The binder covered a mostly helical patch on its target, a stress-response A/B barrel domain-containing protein from Bacteroidota. Alanine, valine and leucine side chains lay there among polar and charged ones, with a tryptophan on a neighboring loop.

The target sequence, which may be one domain of the protein: MKKIILILVIAMSSTAFSQAEPLEGPLVHTVLFWLDEPDNASNRADFEKAIKELMATNPQAIKSHLGRPASTEQRDVVDNSYTYLYMMTFANAKDEAAYQVDPTHLKFVESANHLWKKVVVYDSSAID

The starting design, a 72-residue minibinder: QPELLRVEFDDDGGAGIRVIQPRPEDQLTPLEFIIITTAEILANTDDPELRARARAALERFLALYDRELAAQ

All structures and binding effects described here were predicted by computation, and none was measured.

The binder met this surface with two helices, the first including P30, I34, T37 and I41 and the second making contacts from L50 to E68. D47 sat in the loop between them. Each step was made on the best design so far, the baseline, and compared with it.

Step 1 combined L to F at position 31 with L to Y at position 50. The binder's L31 had only grazed target V109 and N113, while its L50 had rested on target A97 and A98. The variant was predicted to bind worse. It could not be placed reliably on the target, so its contacts were unknown. Either aromatic ring may have been too bulky for a leucine's place.

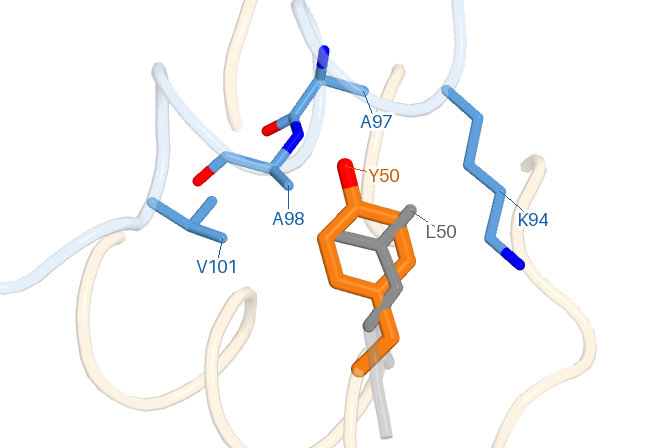
L to Y at binder position 50 near target K94, A97, A98 and V101, with the old side chain gray, the new one orange and target residues blue. These views use one predicted model apiece and draw its polar contacts as dashes; the text follows the consensus of the predictions, so the two can differ.

Step 2 changed F to Q at position 33, a first-helix site with no lasting target contact. Predicted affinity rose, and the variant became the baseline. The glutamine made no steady contact either, so the contacts did not explain the gain. A polar side chain may simply have suited a position outside the interface.

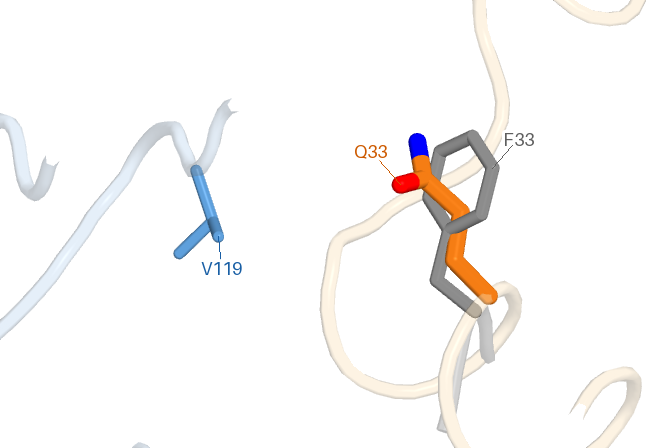
F to Q at binder position 33, shown with target V119.

In step 3 the replacement was I to H at position 34, where the isoleucine had lain against target V109. This design came out far behind in the prediction. Histidine still met V109, but binder P30 lost target K118 and V119, and binder E68 lost its hydrogen bond to target N113. In this sequence background, the polar ring may have shifted how the helices sat.

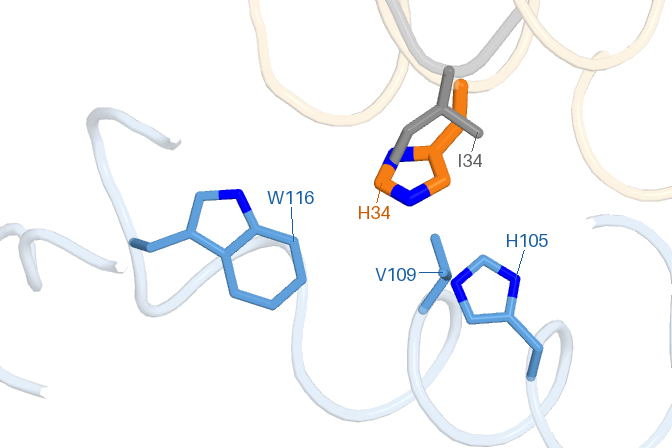
I to H at binder position 34, with target H105, V109 and W116.

Step 4 paired L to H at position 31 with L to Y at position 50. The first leucine had brushed target V109 and N113, and the second had covered target A97 and A98. The result was far inferior by the score, and no dependable bound arrangement emerged. As in step 1, tyrosine may have fitted poorly over the alanines, although its effect could not be separated from that of position 31.

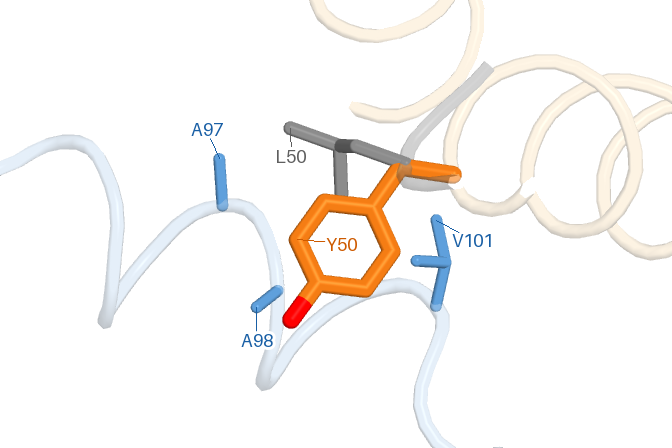
L to Y at binder position 50, with target A97, A98 and V101.

Step 5 introduced P to E at position 30 and R to M at position 60. The proline had touched target W116, K118 and V119, while the arginine had leaned on target L106 and formed a salt bridge with E110. Predicted affinity fell. Glutamate kept W116 and V119 but not K118, and methionine touched L106 and E110 without pairing charges. Binder I41 also lost target V101. The missing salt bridge was a plausible cost, though either replacement could have contributed.

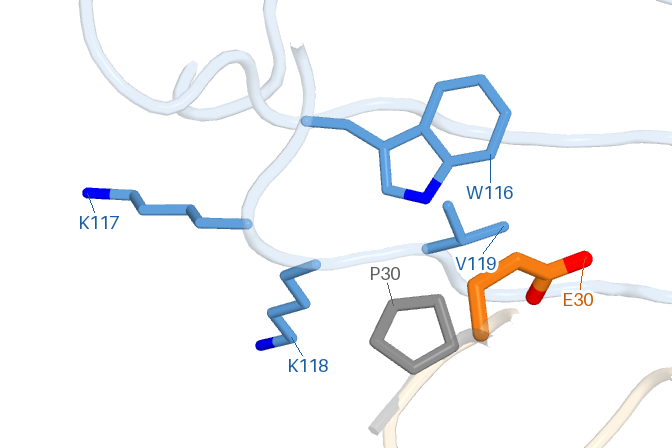
P to E at binder position 30, with target W116, K117, K118 and V119.

Step 6 took P to Q at position 30 and A to F at position 54. The proline had sat against target W116, K118 and V119, and the second-helix alanine had just reached target V101. The variant was predicted to bind far worse, and its placement was uncertain. A phenyl ring may have had no room so close to V101, though losing the rigid proline could also have mattered.

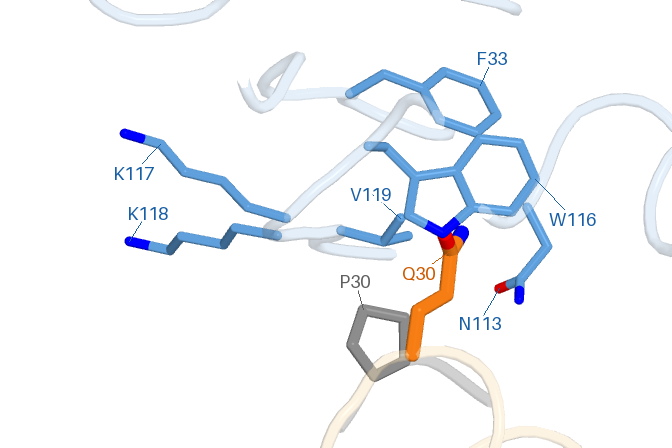
P to Q at binder position 30, laid onto the earlier design's pose, with target N113, W116, K118 and V119.

Step 7 changed L to P at position 64, where the leucine had rested against target E110. The design fell far behind in the prediction. Proline held no steady contact, binder E68 lost its hydrogen bond to target N113, and binder P30 traded target K118 and V119 for K117. Proline lacks the backbone hydrogen that a helix uses for bonding, so it probably distorted the second helix.

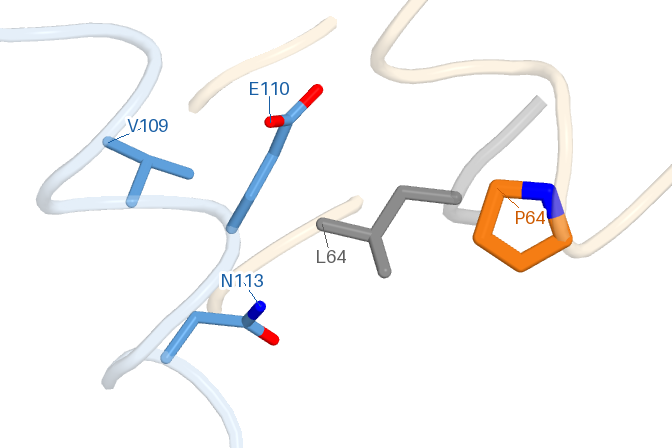
L to P at binder position 64, with target V109, E110 and N113.

Step 8 made two second-helix replacements, L to H at position 50 and R to L at position 53. The leucine had covered target A97 and A98, and the arginine had touched target V101 while pairing with D102. Predicted affinity fell sharply. The model gave no trustworthy complex to inspect. Histidine would be a more polar partner for the alanines, and leucine could form no salt bridge, so both changes were suspect.

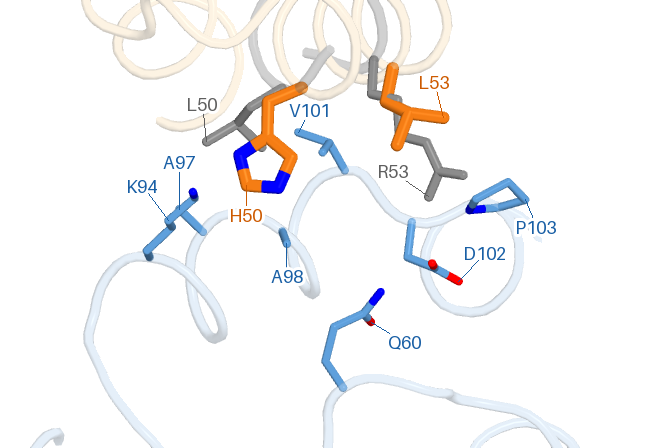
L to H at binder position 50 and R to L at position 53, with target A97, A98, V101 and D102.

Step 9 tried L to K at position 64, replacing the leucine that lay on target E110. The variant was inferior by the score. Lysine touched E110 but formed no salt bridge despite its opposite charge. Binder P30 lost target K118 and V119, and the hydrogen bond from binder E68 to target N113 disappeared. The site seemed to favor nonpolar packing over a nearby positive charge.

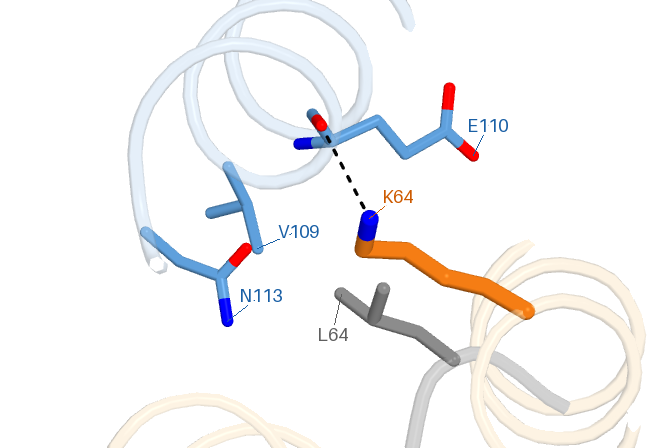
L to K at binder position 64, with target V109, E110 and N113.

In step 10 the replacement was R to K at position 53, whose arginine had contacted target V101 and made a salt bridge with D102. This design was predicted to bind worse. Lysine kept V101 but lost the bridge, and binder P30 slipped off target K118. Charge alone was apparently not enough, perhaps because lysine lacks the reach and broad bonding group of arginine.

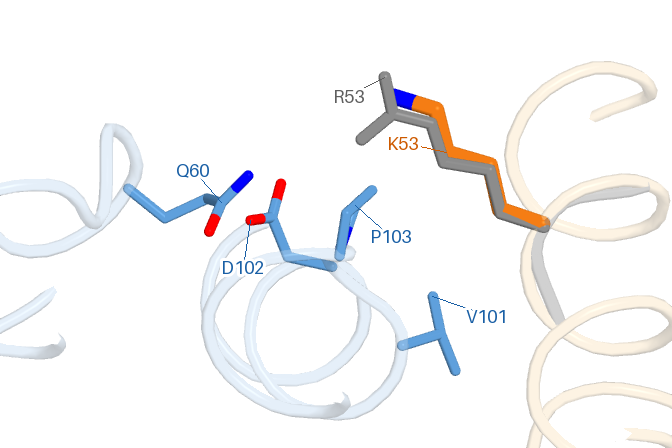
R to K at binder position 53, with target Q60, V101, D102 and P103.

Step 11 combined D to R at position 47 with L to R at position 64. The loop aspartate had formed a salt bridge with target K94, and the leucine had met target E110. The pair came out far behind in the prediction, with no well-defined binding position. An arginine facing K94 would be expected to turn attraction into repulsion, and step 9 had already cast doubt on a positive charge at binder position 64.

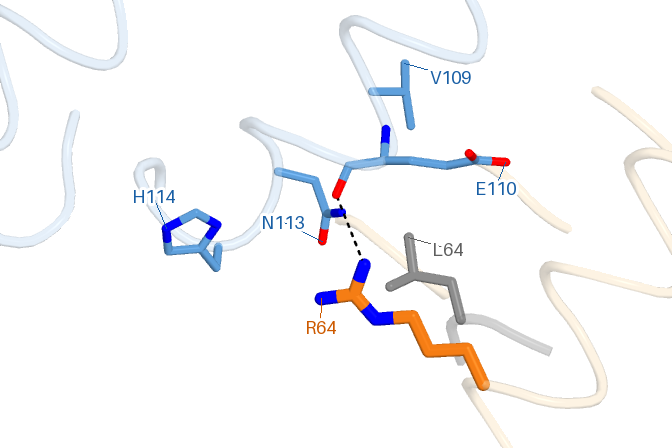
L to R at binder position 64, with target V109, E110, N113 and H114.

Step 12 changed A to M at position 54, where the alanine had lightly touched target V101. Predicted affinity fell steeply, and the binder could no longer be located with confidence. Taken with step 6, this single replacement suggested that the position had room only for a small side chain.

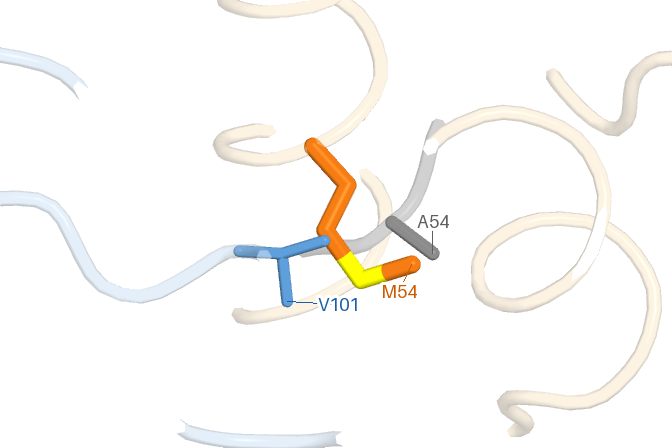
A to M at binder position 54, with target V101.

Step 13 made F to M at position 61 and L to F at position 64. The old phenylalanine had lain on target L106 and V109, and the leucine on target E110. The variant was superior by the score and became the baseline. Binder M61 touched target L106 and E110, and binder F64 rested on E110. Meanwhile binder P30 lost target K118 and V119, and binder R53 lost target V101. A flexible chain followed by a ring one turn later may have fitted the target helix more closely, but neither replacement could be credited alone.

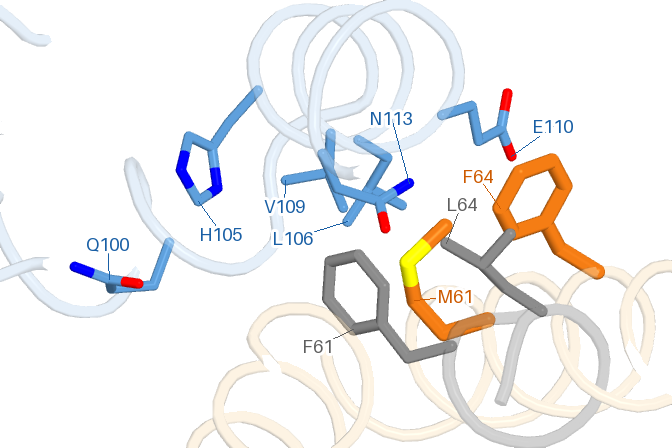
F to M at binder position 61 and L to F at position 64, with target L106, V109, E110 and N113.

Step 14 introduced A to K at position 57 and R to E at position 60. The alanine had sat against target V101 and L106, and the arginine had touched L106 while bridging to target E110. The design was predicted to bind worse. Lysine contacted target Q100, V101 and L106, with hydrogen bonds to the Q100 backbone and to H105, and binder R53 regained V101. Glutamate kept only L106. Placing a negative charge near E110 may have outweighed the added contacts, or burying the lysine may have had its own cost.

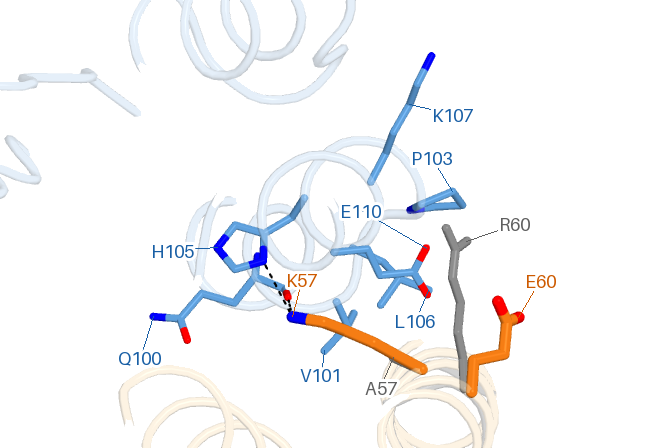
A to K at binder position 57 and R to E at position 60, with target Q100, V101, H105, L106 and E110.

Step 15 applied L to F at position 31 and L to Y at position 50 to the updated baseline. As before, the first leucine had skimmed target V109 and N113, and the second had lain over target A97 and A98. The variant was far inferior by the score and again had no reliable placement. The changes carried forward since step 1 had apparently not made room for this pair of rings.

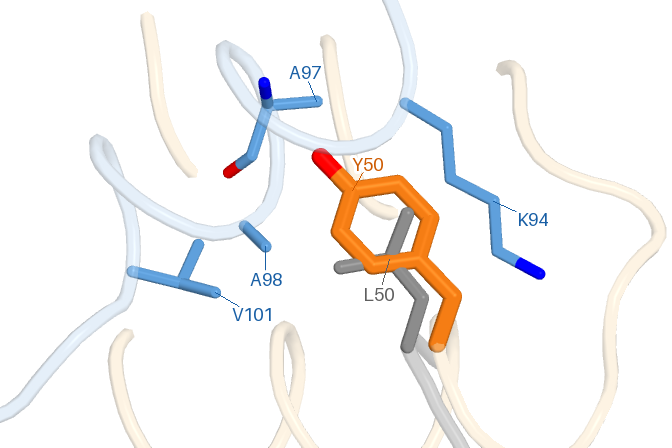
L to Y at binder position 50, with target K94, A97, A98 and V101.

Step 16 paired D to T at position 47 with F to P at position 64. The aspartate had bridged to target K94, and the phenylalanine had covered target E110. Predicted affinity fell a long way, and the bound geometry was left unresolved. Threonine could not supply the charge pair, and proline probably disturbed the helix, as inferred in step 7.

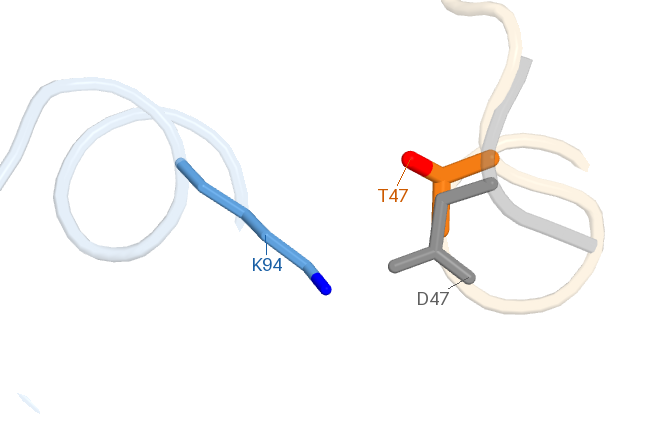
D to T at binder position 47, with target K94.

Step 17 combined L to F at position 31 with F to L at position 64. Binder L31 had made only glancing contact with target V109 and N113, and binder F64 had rested on target E110. The design came out far behind in the prediction. The new phenylalanine settled against V109 and N113, and the leucine kept E110. Binder A54 gained contact with target V101, while binder A57 lost target L106. The added ring may have tilted the binder, or the removed ring may have been needed alongside its M61.

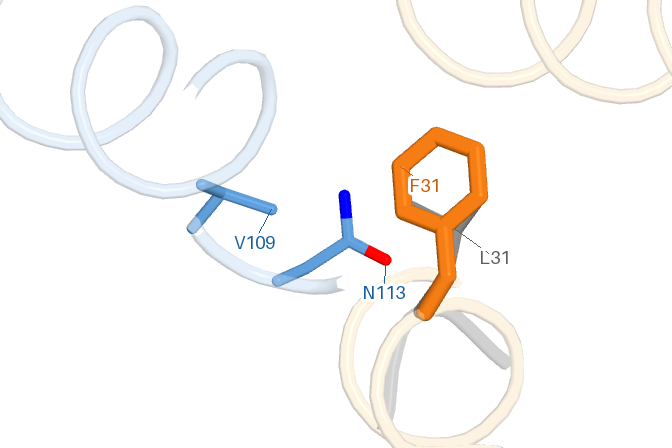
L to F at binder position 31, with target V109 and N113.

Step 18 made G to D at position 13 and I to H at position 34. The glycine, in a loop, had no persistent target contact, and the isoleucine had touched target V109. The variant was predicted to bind better and became the baseline. Aspartate made no steady contact, while histidine kept V109, reached target Q100 and hydrogen bonded to its backbone. That bond, absent in step 3, may have helped. Histidine alone had fared far worse there, so its value seemed to depend on binder D13, on M61 and F64, or on their combination.

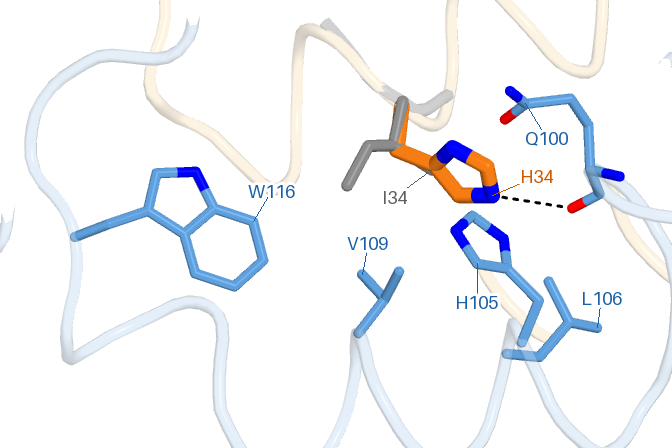
I to H at binder position 34, with target Q100, H105, L106, V109 and W116.

The design from step 18 was the best overall. It carried G to D at position 13, F to Q at position 33, I to H at position 34, F to M at position 61 and L to F at position 64. It was predicted to bind far better than the start, with a confidently modelled interface.

Its sequence: QPELLRVEFDDDDGAGIRVIQPRPEDQLTPLEQHIITTAEILANTDDPELRARARAALERMLAFYDRELAAQ

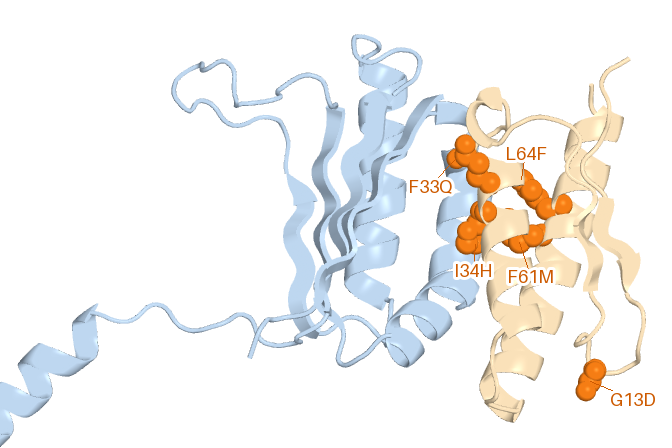
The whole final complex, with the target pale blue, the binder pale orange and the side chains that differ from the start as orange spheres.

For this target, the predictions favored a largely nonpolar binder face. I41 and L50 covered the target's A97 region, A57 met target V101 and L106, and M61 and F64 together covered target L106, V109 and E110. Binder P30 rested on target N113 and W116, and binder T37 on target Q100. Histidine at binder position 34 was favored only in the background where it bonded to the Q100 backbone. The preferred charges were an aspartate at position 47 facing target K94 and an arginine at position 60 facing target E110. Arginine also outranked lysine at position 53, although its bridge to target D102 was not among the final contacts.

Single replacements argued against bulk at binder position 54 and against proline or lysine at position 64. Paired replacements argued, less directly, against rings at positions 31 and 50, polar substitutes for P30, and removing or reversing the charges at positions 47 and 60. Added contacts did not by themselves raise predicted affinity, which appeared to depend on side chains of a size and charge that let both helices sit against the target.